Engineer: A proline sits in a loop of our target, an ArsR family transcriptional regulator from Actinomycetota, right where a nanobody meets it.

The target sequence is: MAQASWTFLSNYGHVLVYLAKNPDARIRDIASAVGITERSAQGIIAELENAGYVAVKRIGRRNSYRVNPAKKFRHPVEADQSIAPLLKIFS

The starting nanobody is: EVQLVESGGGLVQAGGSLRLSCVASGIIPSDTYMAWYRQPPGNERDWVATIGEDDLMYADSVKGRFTVSRDNAKNTLYLQMNSLEPEDTATYYCWDVDRDIWGQGTLVTVSS

Computed backbone of the complex, before any changes:
């Protein structure tokens, strides 16, 4: 089955909702689930962390992730809304 | 229906400390995400801190100076603010993120 030419969420959105459900996911699992390279997944996670959407804690040799539901969407069309409802849709 | 009431705001000199309280009128589940936001005069609300059951997250501008905590037995959220700067002047709001309930806010003014 061919993949759709577009989806409603960007890969930033895909990573975000995946991490909310899979806080102990490995980078390879995130990349595979989203359909991107591991390098791209690491980059997206770093950007989400820098903007305050994801907190990353190192536990031994792996990371644990927490998504911050109190942060607001960034696009002007989406402004004034927290990401909490988005996270609830896919929980 | 739960209501949130902030208190503890006031006028303080730079370098000072304040502790804000946010009292809920009903039970707040222990796994509820709660947050502090602030609105500087003439600006939009900015995220300050988030607390969940096992999560603590702070804006870079307040890390090391502010501490959020809660007392579930008292249905109260706290924000301890140390080393206050004039840039911290704002109305501070507590927010029940999961139920989308905001408090009325408490004004903090930091003078130089």

What surrounds that proline?

Analyst: All structures and binding outcomes here are computed, not measured. The target's Pro69 lies between Asn68 and Ala70, with Arg66 on the preceding strand. The binder's three CDR loops gather around this stretch, while its framework residues Tyr37 and Trp47 reach the target's Lys72 and Lys71.

Engineer: The starting design is our first reference. Its Asp55, in CDR2, rests against the target's Arg66 and forms a salt bridge. If it acquires Asp55→Tyr, which way does binding move?

Analyst: Downward, by prediction. The mutant has no reliable bound arrangement, so I can only infer that the ring is too bulky here.

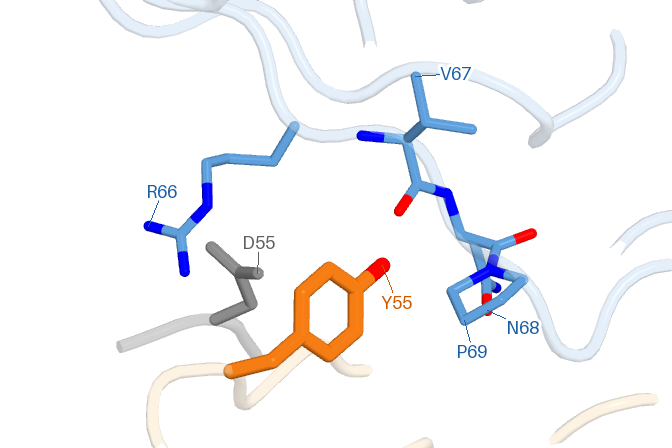
Asp55→Tyr is shown with the old side chain gray, the new one orange, and the target's Arg66, Val67, Asn68 and Pro69 blue. Throughout, dashed lines are the polar contacts of just the one model drawn; a bond that most other predictions lack is treated as absent in the text.

Engineer: Can I order Asp55→Ala, at that same salt bridge, without worrying about losing binding?

Analyst: Yes, predicted binding holds steady. Alanine makes no lasting target contact, which suggests the bridge brings little net benefit. The reference stays.

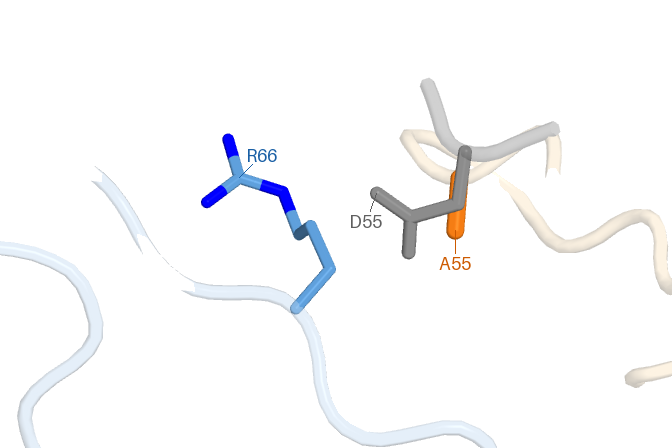
Asp55→Ala is shown beside the target's Arg66.

Engineer: In CDR3, Asp98 has a backbone hydrogen bond to the target's Lys88. Would I regret ordering Asp98→Lys?

Analyst: Probably, as predicted binding gets worse. No dependable pose emerges, but repulsion between the lysines is plausible.

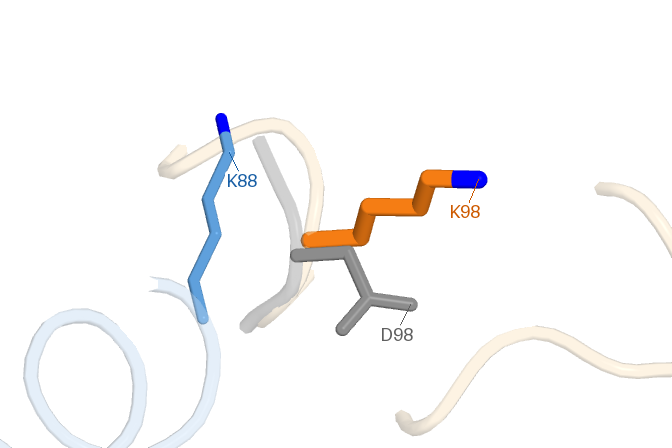
Asp98→Lys is shown beside the target's Lys88.

Engineer: Back at the bridge to the target's Arg66, is Asp55→Val likely to make the binder stickier?

Analyst: Yes, it is predicted to be stickier, and becomes the reference. Valine lies against Arg66, and the binder's Met57 gains contact with the target's Gly52 and Val54. A compact hydrophobic group probably suits the carbon stretch of arginine's side chain, where alanine falls short and tyrosine is too large.

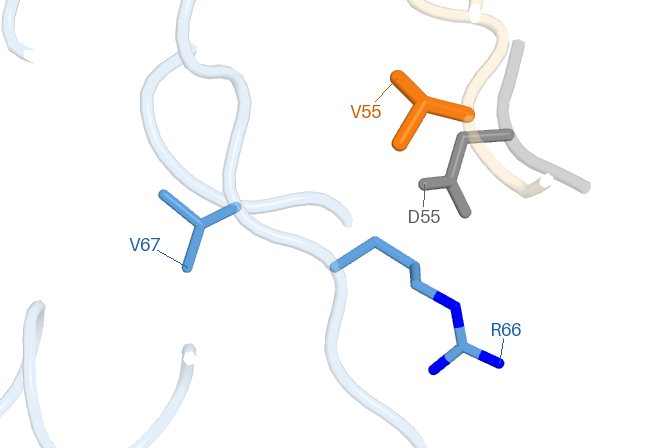
Asp55→Val is shown with the target's Arg66 and Val67.

Engineer: Tyr33 in CDR1 leans on the target's Pro69. I claim the Tyr33→Arg mutant and the reference bind about equally. True or false?

Analyst: False, the mutant is predicted to bind far worse, with no trustworthy placement. Aromatic faces pack well against proline, and this reference may depend on that pairing.

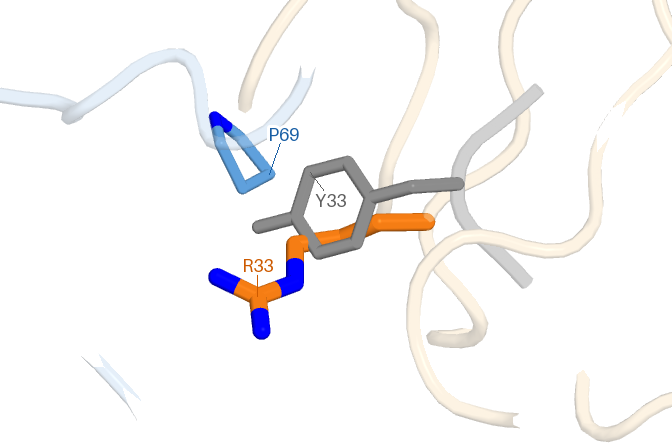
Tyr33→Arg is shown beside the target's Pro69.

Engineer: Suppose that same proline contact gets Tyr33→Trp instead. Where does binding go?

Analyst: Sharply upward in the prediction, making this the reference. Tryptophan keeps the Pro69 contact, and the binder's Asp54 gains a backbone hydrogen bond to the target's Lys57, though the binder's Met57 leaves the target's Gly52. The broader ring may seat the binder better.

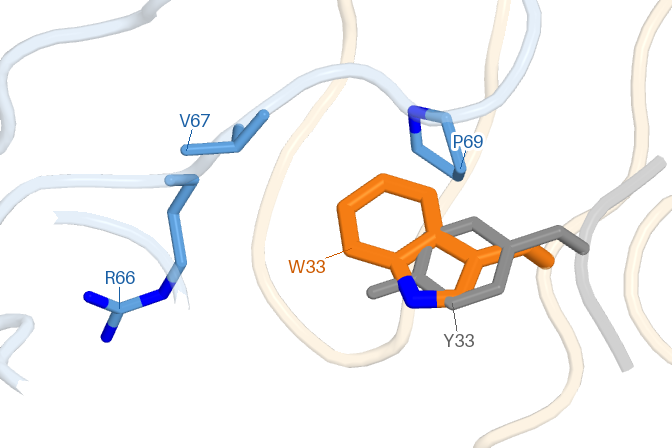
Tyr33→Trp is shown with the target's Arg66, Val67 and Pro69.

Engineer: Is Asp98→Asn safe to order, given that residue's backbone bond to the target's Lys88?

Analyst: Yes, binding is expected to stay about level, and we keep the reference. Asparagine has no persistent target contact, so neither the bond nor the negative charge seems essential.

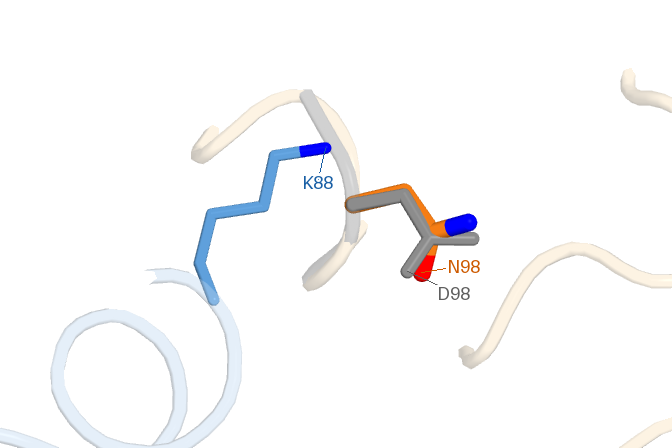
Asp98→Asn is shown beside the target's Lys88.

Engineer: Thr50 in CDR2 hydrogen-bonds to the target's Asn68 and nestles against it and Ala70. Is Thr50→Asn an order I'd regret?

Analyst: Probably, since computed binding is far worse. There is no convincing pose to inspect. Asparagine can also hydrogen-bond, but its different reach and shape may not fit.

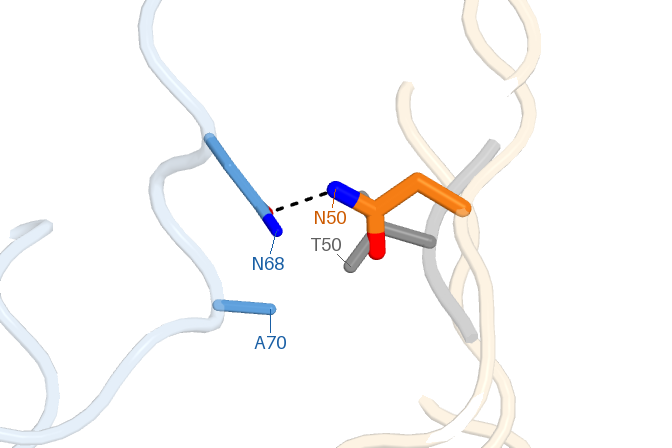
Thr50→Asn is shown with the target's Asn68 and Ala70.

Engineer: Asp54 in CDR2 touches the target's Lys57, has that backbone bond to it, and forms a salt bridge with Arg66. Would Asp54→Thr make the binder stickier?

Analyst: No, it is predicted to be much less sticky. Only the backbone bond survives. The carboxylate probably matters because it complements this positively charged patch.

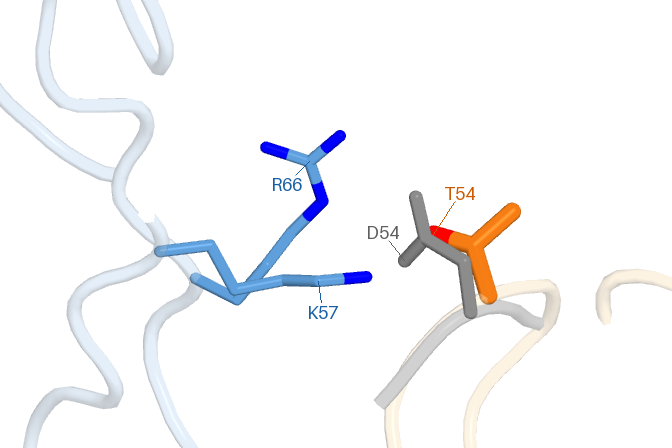
Asp54→Thr is shown with the target's Lys57 and Arg66.

Engineer: The binder's Met57, also in CDR2, now contacts the target's Ala55, Arg66 and Asn68. True or false: Met57→Phe leaves binding about equal?

Analyst: False, modelled binding improves, and this mutant becomes the reference. Phenylalanine keeps those partners and adds the target's Gly52 and Val54. Meanwhile the target's Ala70 gains contact with the binder's Trp47 and loses it with Val97. A broad, rigid ring likely covers this surface better than a flexible chain.

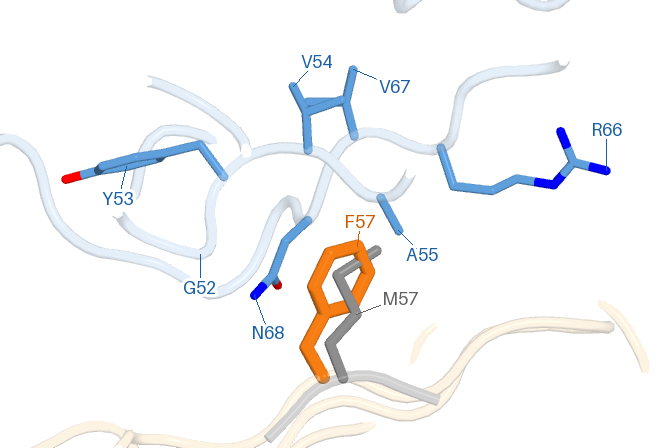
Met57→Phe is shown with target residues including Gly52, Val54, Ala55, Arg66 and Asn68.

Engineer: If the ring spanning that patch is replaced through Phe57→Asn, which way does binding move?

Analyst: Steeply downward, according to the prediction. The mutant finds no well-defined position, presumably because a short polar side chain cannot replace the ring's packing.

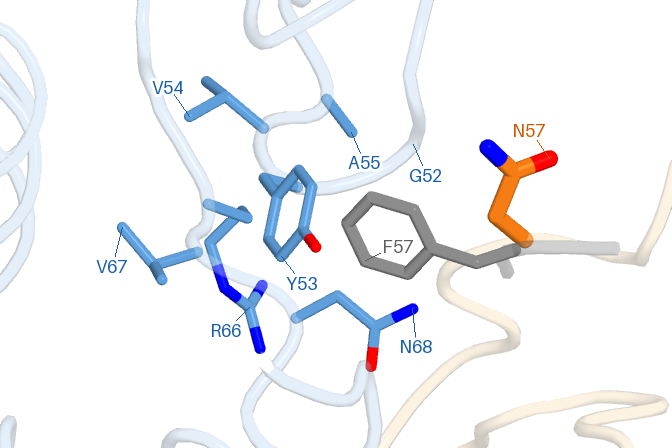
Phe57→Asn is shown with the target's Gly52 through Ala55 and Arg66 through Asn68.

Engineer: The binder's Val55 rests on the target's Arg66. Can I order the reversion Val55→Asp without losing binding?

Analyst: No, expect a large drop. Aspartate touches Arg66 and forms salt bridges with it and the target's Lys57. But the binder's Asp54 loses its own Arg66 bridge and its Lys57 packing, and Trp47 leaves the target's Ala70. Adjacent aspartates may compete for the same partners, so a new salt bridge need not be a gain.

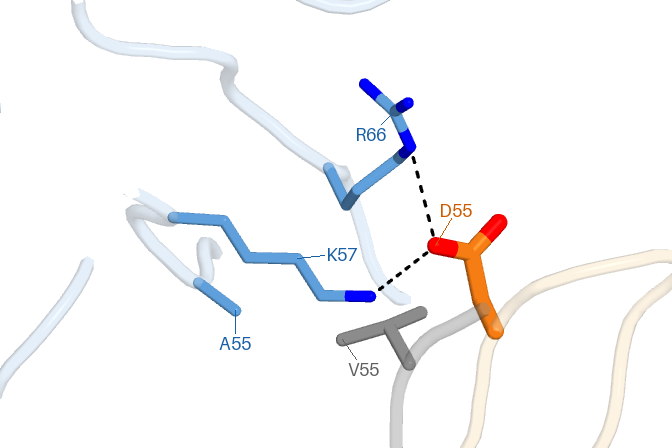
Val55→Asp is shown with the target's Ala55, Lys57 and Arg66.

Engineer: Ala35 in CDR1 only grazes the target's Ala70. Would I be sorry to order Ala35→Gly?

Analyst: Probably, because predicted binding weakens. Glycine holds no stable target contact, although the binder's Val97 gains a backbone hydrogen bond to the target's Lys88. The contacts explain little here; losing the methyl group may loosen the binder locally.

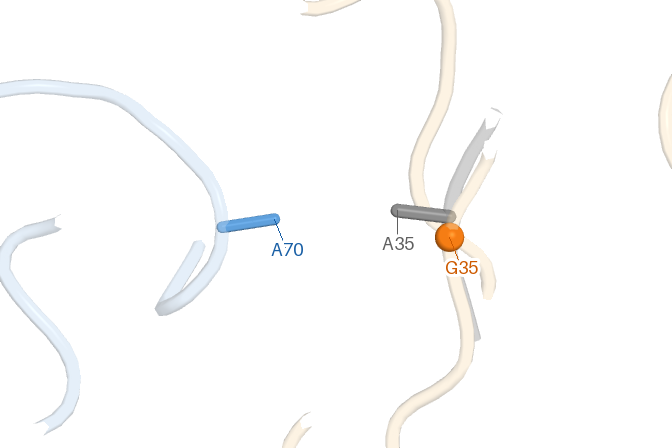
Ala35→Gly is shown beside the target's Ala70.

Engineer: Does Asp98→Tyr, at the backbone bond to the target's Lys88, make the binder stickier?

Analyst: No, computed binding is about unchanged, so the reference stands. Tyrosine lies against the target's Pro69, Ala84 and Lys88, while the backbone bond goes and the binder's Phe57 loses the target's Gly52. The gains and losses may cancel.

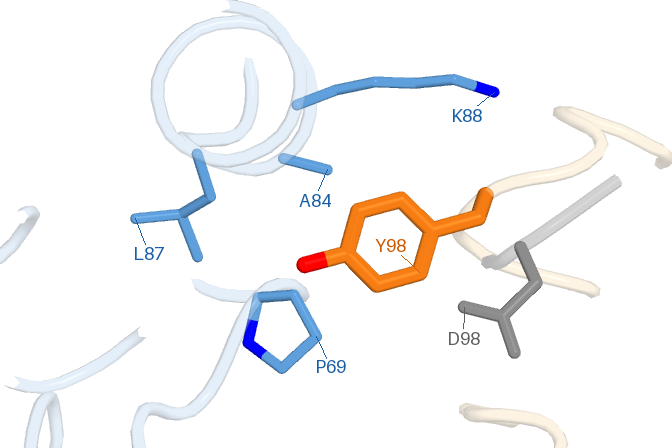
Asp98→Tyr is shown with the target's Pro69, Ala84, Leu87 and Lys88.

Engineer: The reference's Phe57 covers the target's Gly52, Val54, Ala55, Arg66 and Asn68. My claim is that Phe57→Leu binds about equally. Is that true?

Analyst: No, it is predicted to bind far worse. Leucine retains only Ala55 and Asn68. The binder's Val97 replaces Trp47 against the target's Ala70, and the binder's Asp54 stops packing against the target's Lys57. Hydrophobicity without the ring's reach appears insufficient.

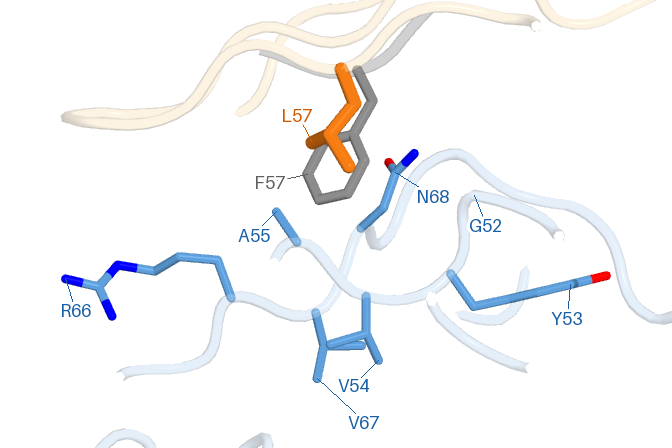
Phe57→Leu is shown with target residues including Gly52, Val54, Ala55, Arg66 and Asn68.

Engineer: The binder's Thr50 touches the target's Ala70 and hydrogen-bonds to Asn68. Where would Thr50→Val send binding?

Analyst: Far downward, as modelled. Valine merely brushes the target's Asn68, Pro69 and Ala70, and contacts shift elsewhere, with the binder's Tyr37 losing the target's Lys72. Since valine is nearly threonine's shape, the missing hydroxyl is the likely cause. The asparagine mutant suggests that the polar group's placement matters too.

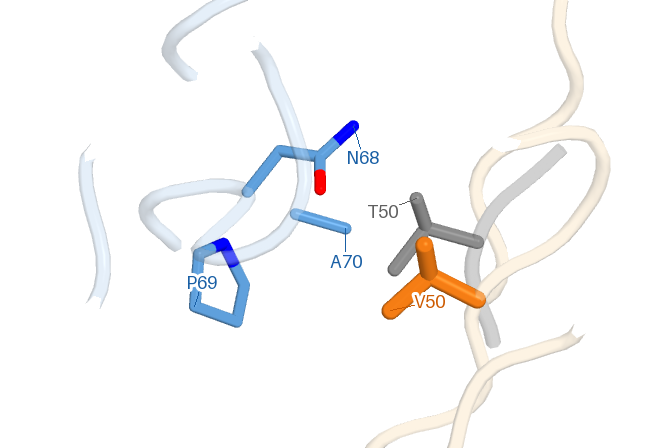
Thr50→Val is shown with the target's Asn68, Pro69 and Ala70.

Engineer: The binder's Trp33 sits on the target's Pro69. Can I order Trp33→Arg without worrying?

Analyst: Yes, binding is predicted to hold steady, though the reference keeps tryptophan. Arginine still contacts Pro69, while the binder's Tyr37 and Phe57 add packing against the target's Ala70 and Val67, respectively. This mutant differs from the earlier Arg33 mutant only in having Phe57 for methionine, so that ring may make an aromatic at 33 less necessary.

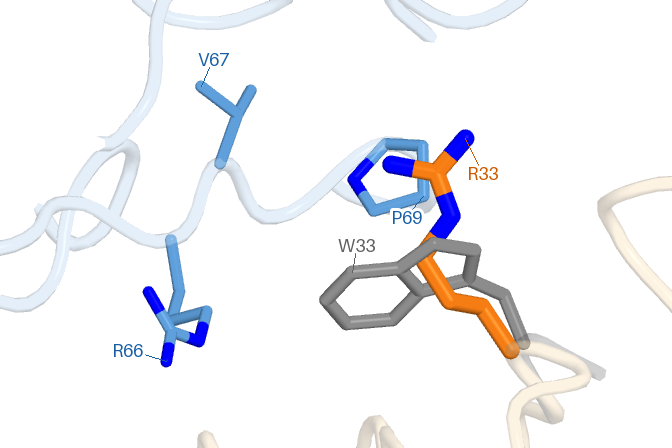
Trp33→Arg is shown with the target's Arg66, Val67 and Pro69.

Engineer: Phe57→Tyr adds a hydroxyl to the binder's ring over the target's Gly52, Val54, Ala55, Arg66 and Asn68. True or false: binding stays about equal?

Analyst: False, predicted binding is worse. Tyrosine hydrogen-bonds to the target's backbone at Ala55 and Arg66, but packs only against Val54, Ala55 and Asn68. The binder's Glu44 also gains contact with the target's Asp80, and Val97 a backbone bond to the target's Lys88. These gains may not repay the lost packing and the cost of stripping water from the hydroxyl.

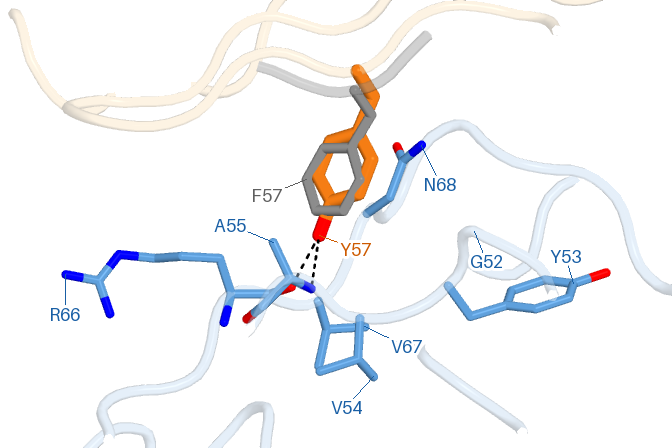
Phe57→Tyr is shown with the target's Gly52 through Ala55 and Arg66 through Asn68.

Engineer: Which design comes out best overall?

Analyst: The one carrying the mutations Tyr33→Trp/Asp55→Val/Met57→Phe. It is predicted to bind far better than the start, with a confidently modelled interface.

Its sequence is: EVQLVESGGGLVQAGGSLRLSCVASGIIPSDTWMAWYRQPPGNERDWVATIGEDVLFYADSVKGRFTVSRDNAKNTLYLQMNSLEPEDTATYYCWDVDRDIWGQGTLVTVSS

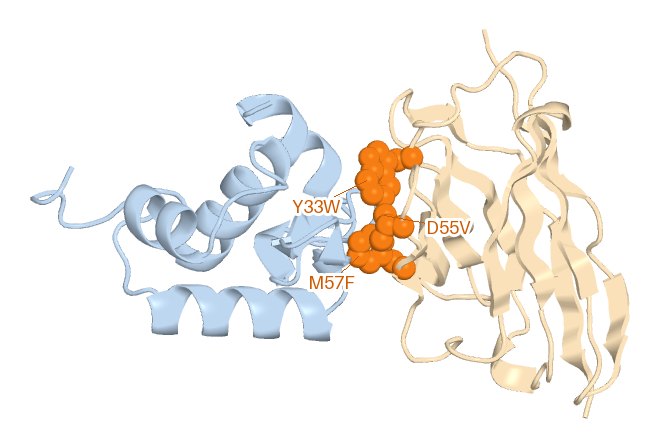
The whole final complex is shown with the target pale blue, the binder pale orange, and side chains that differ from the start as orange spheres.

Engineer: So what does this target want from a binder?

Analyst: The predictions favor a closely fitted CDR2. That means threonine at 50 to hydrogen-bond with the target's Asn68, and aspartate at 54 for the target's Lys57 and Arg66. It also means compact, nonpolar valine at 55 against that arginine, and phenylalanine at 57 across the neighboring surface.

In CDR1 they favor alanine over glycine at 35, and tryptophan at 33 over the target's Pro69, with arginine tolerated only once the binder has Phe57. The binder's Tyr37, Trp47, Trp95 and Val97 also contact that target loop, but their preferences are untested. Position 98 accepts aspartate, asparagine or tyrosine.

The predictions disfavor lysine at 98, tyrosine or a second acidic residue at 55, and giving up Thr50 or Asp54. At 57, they argue against a smaller or more polar side chain, even one that adds hydrogen bonds.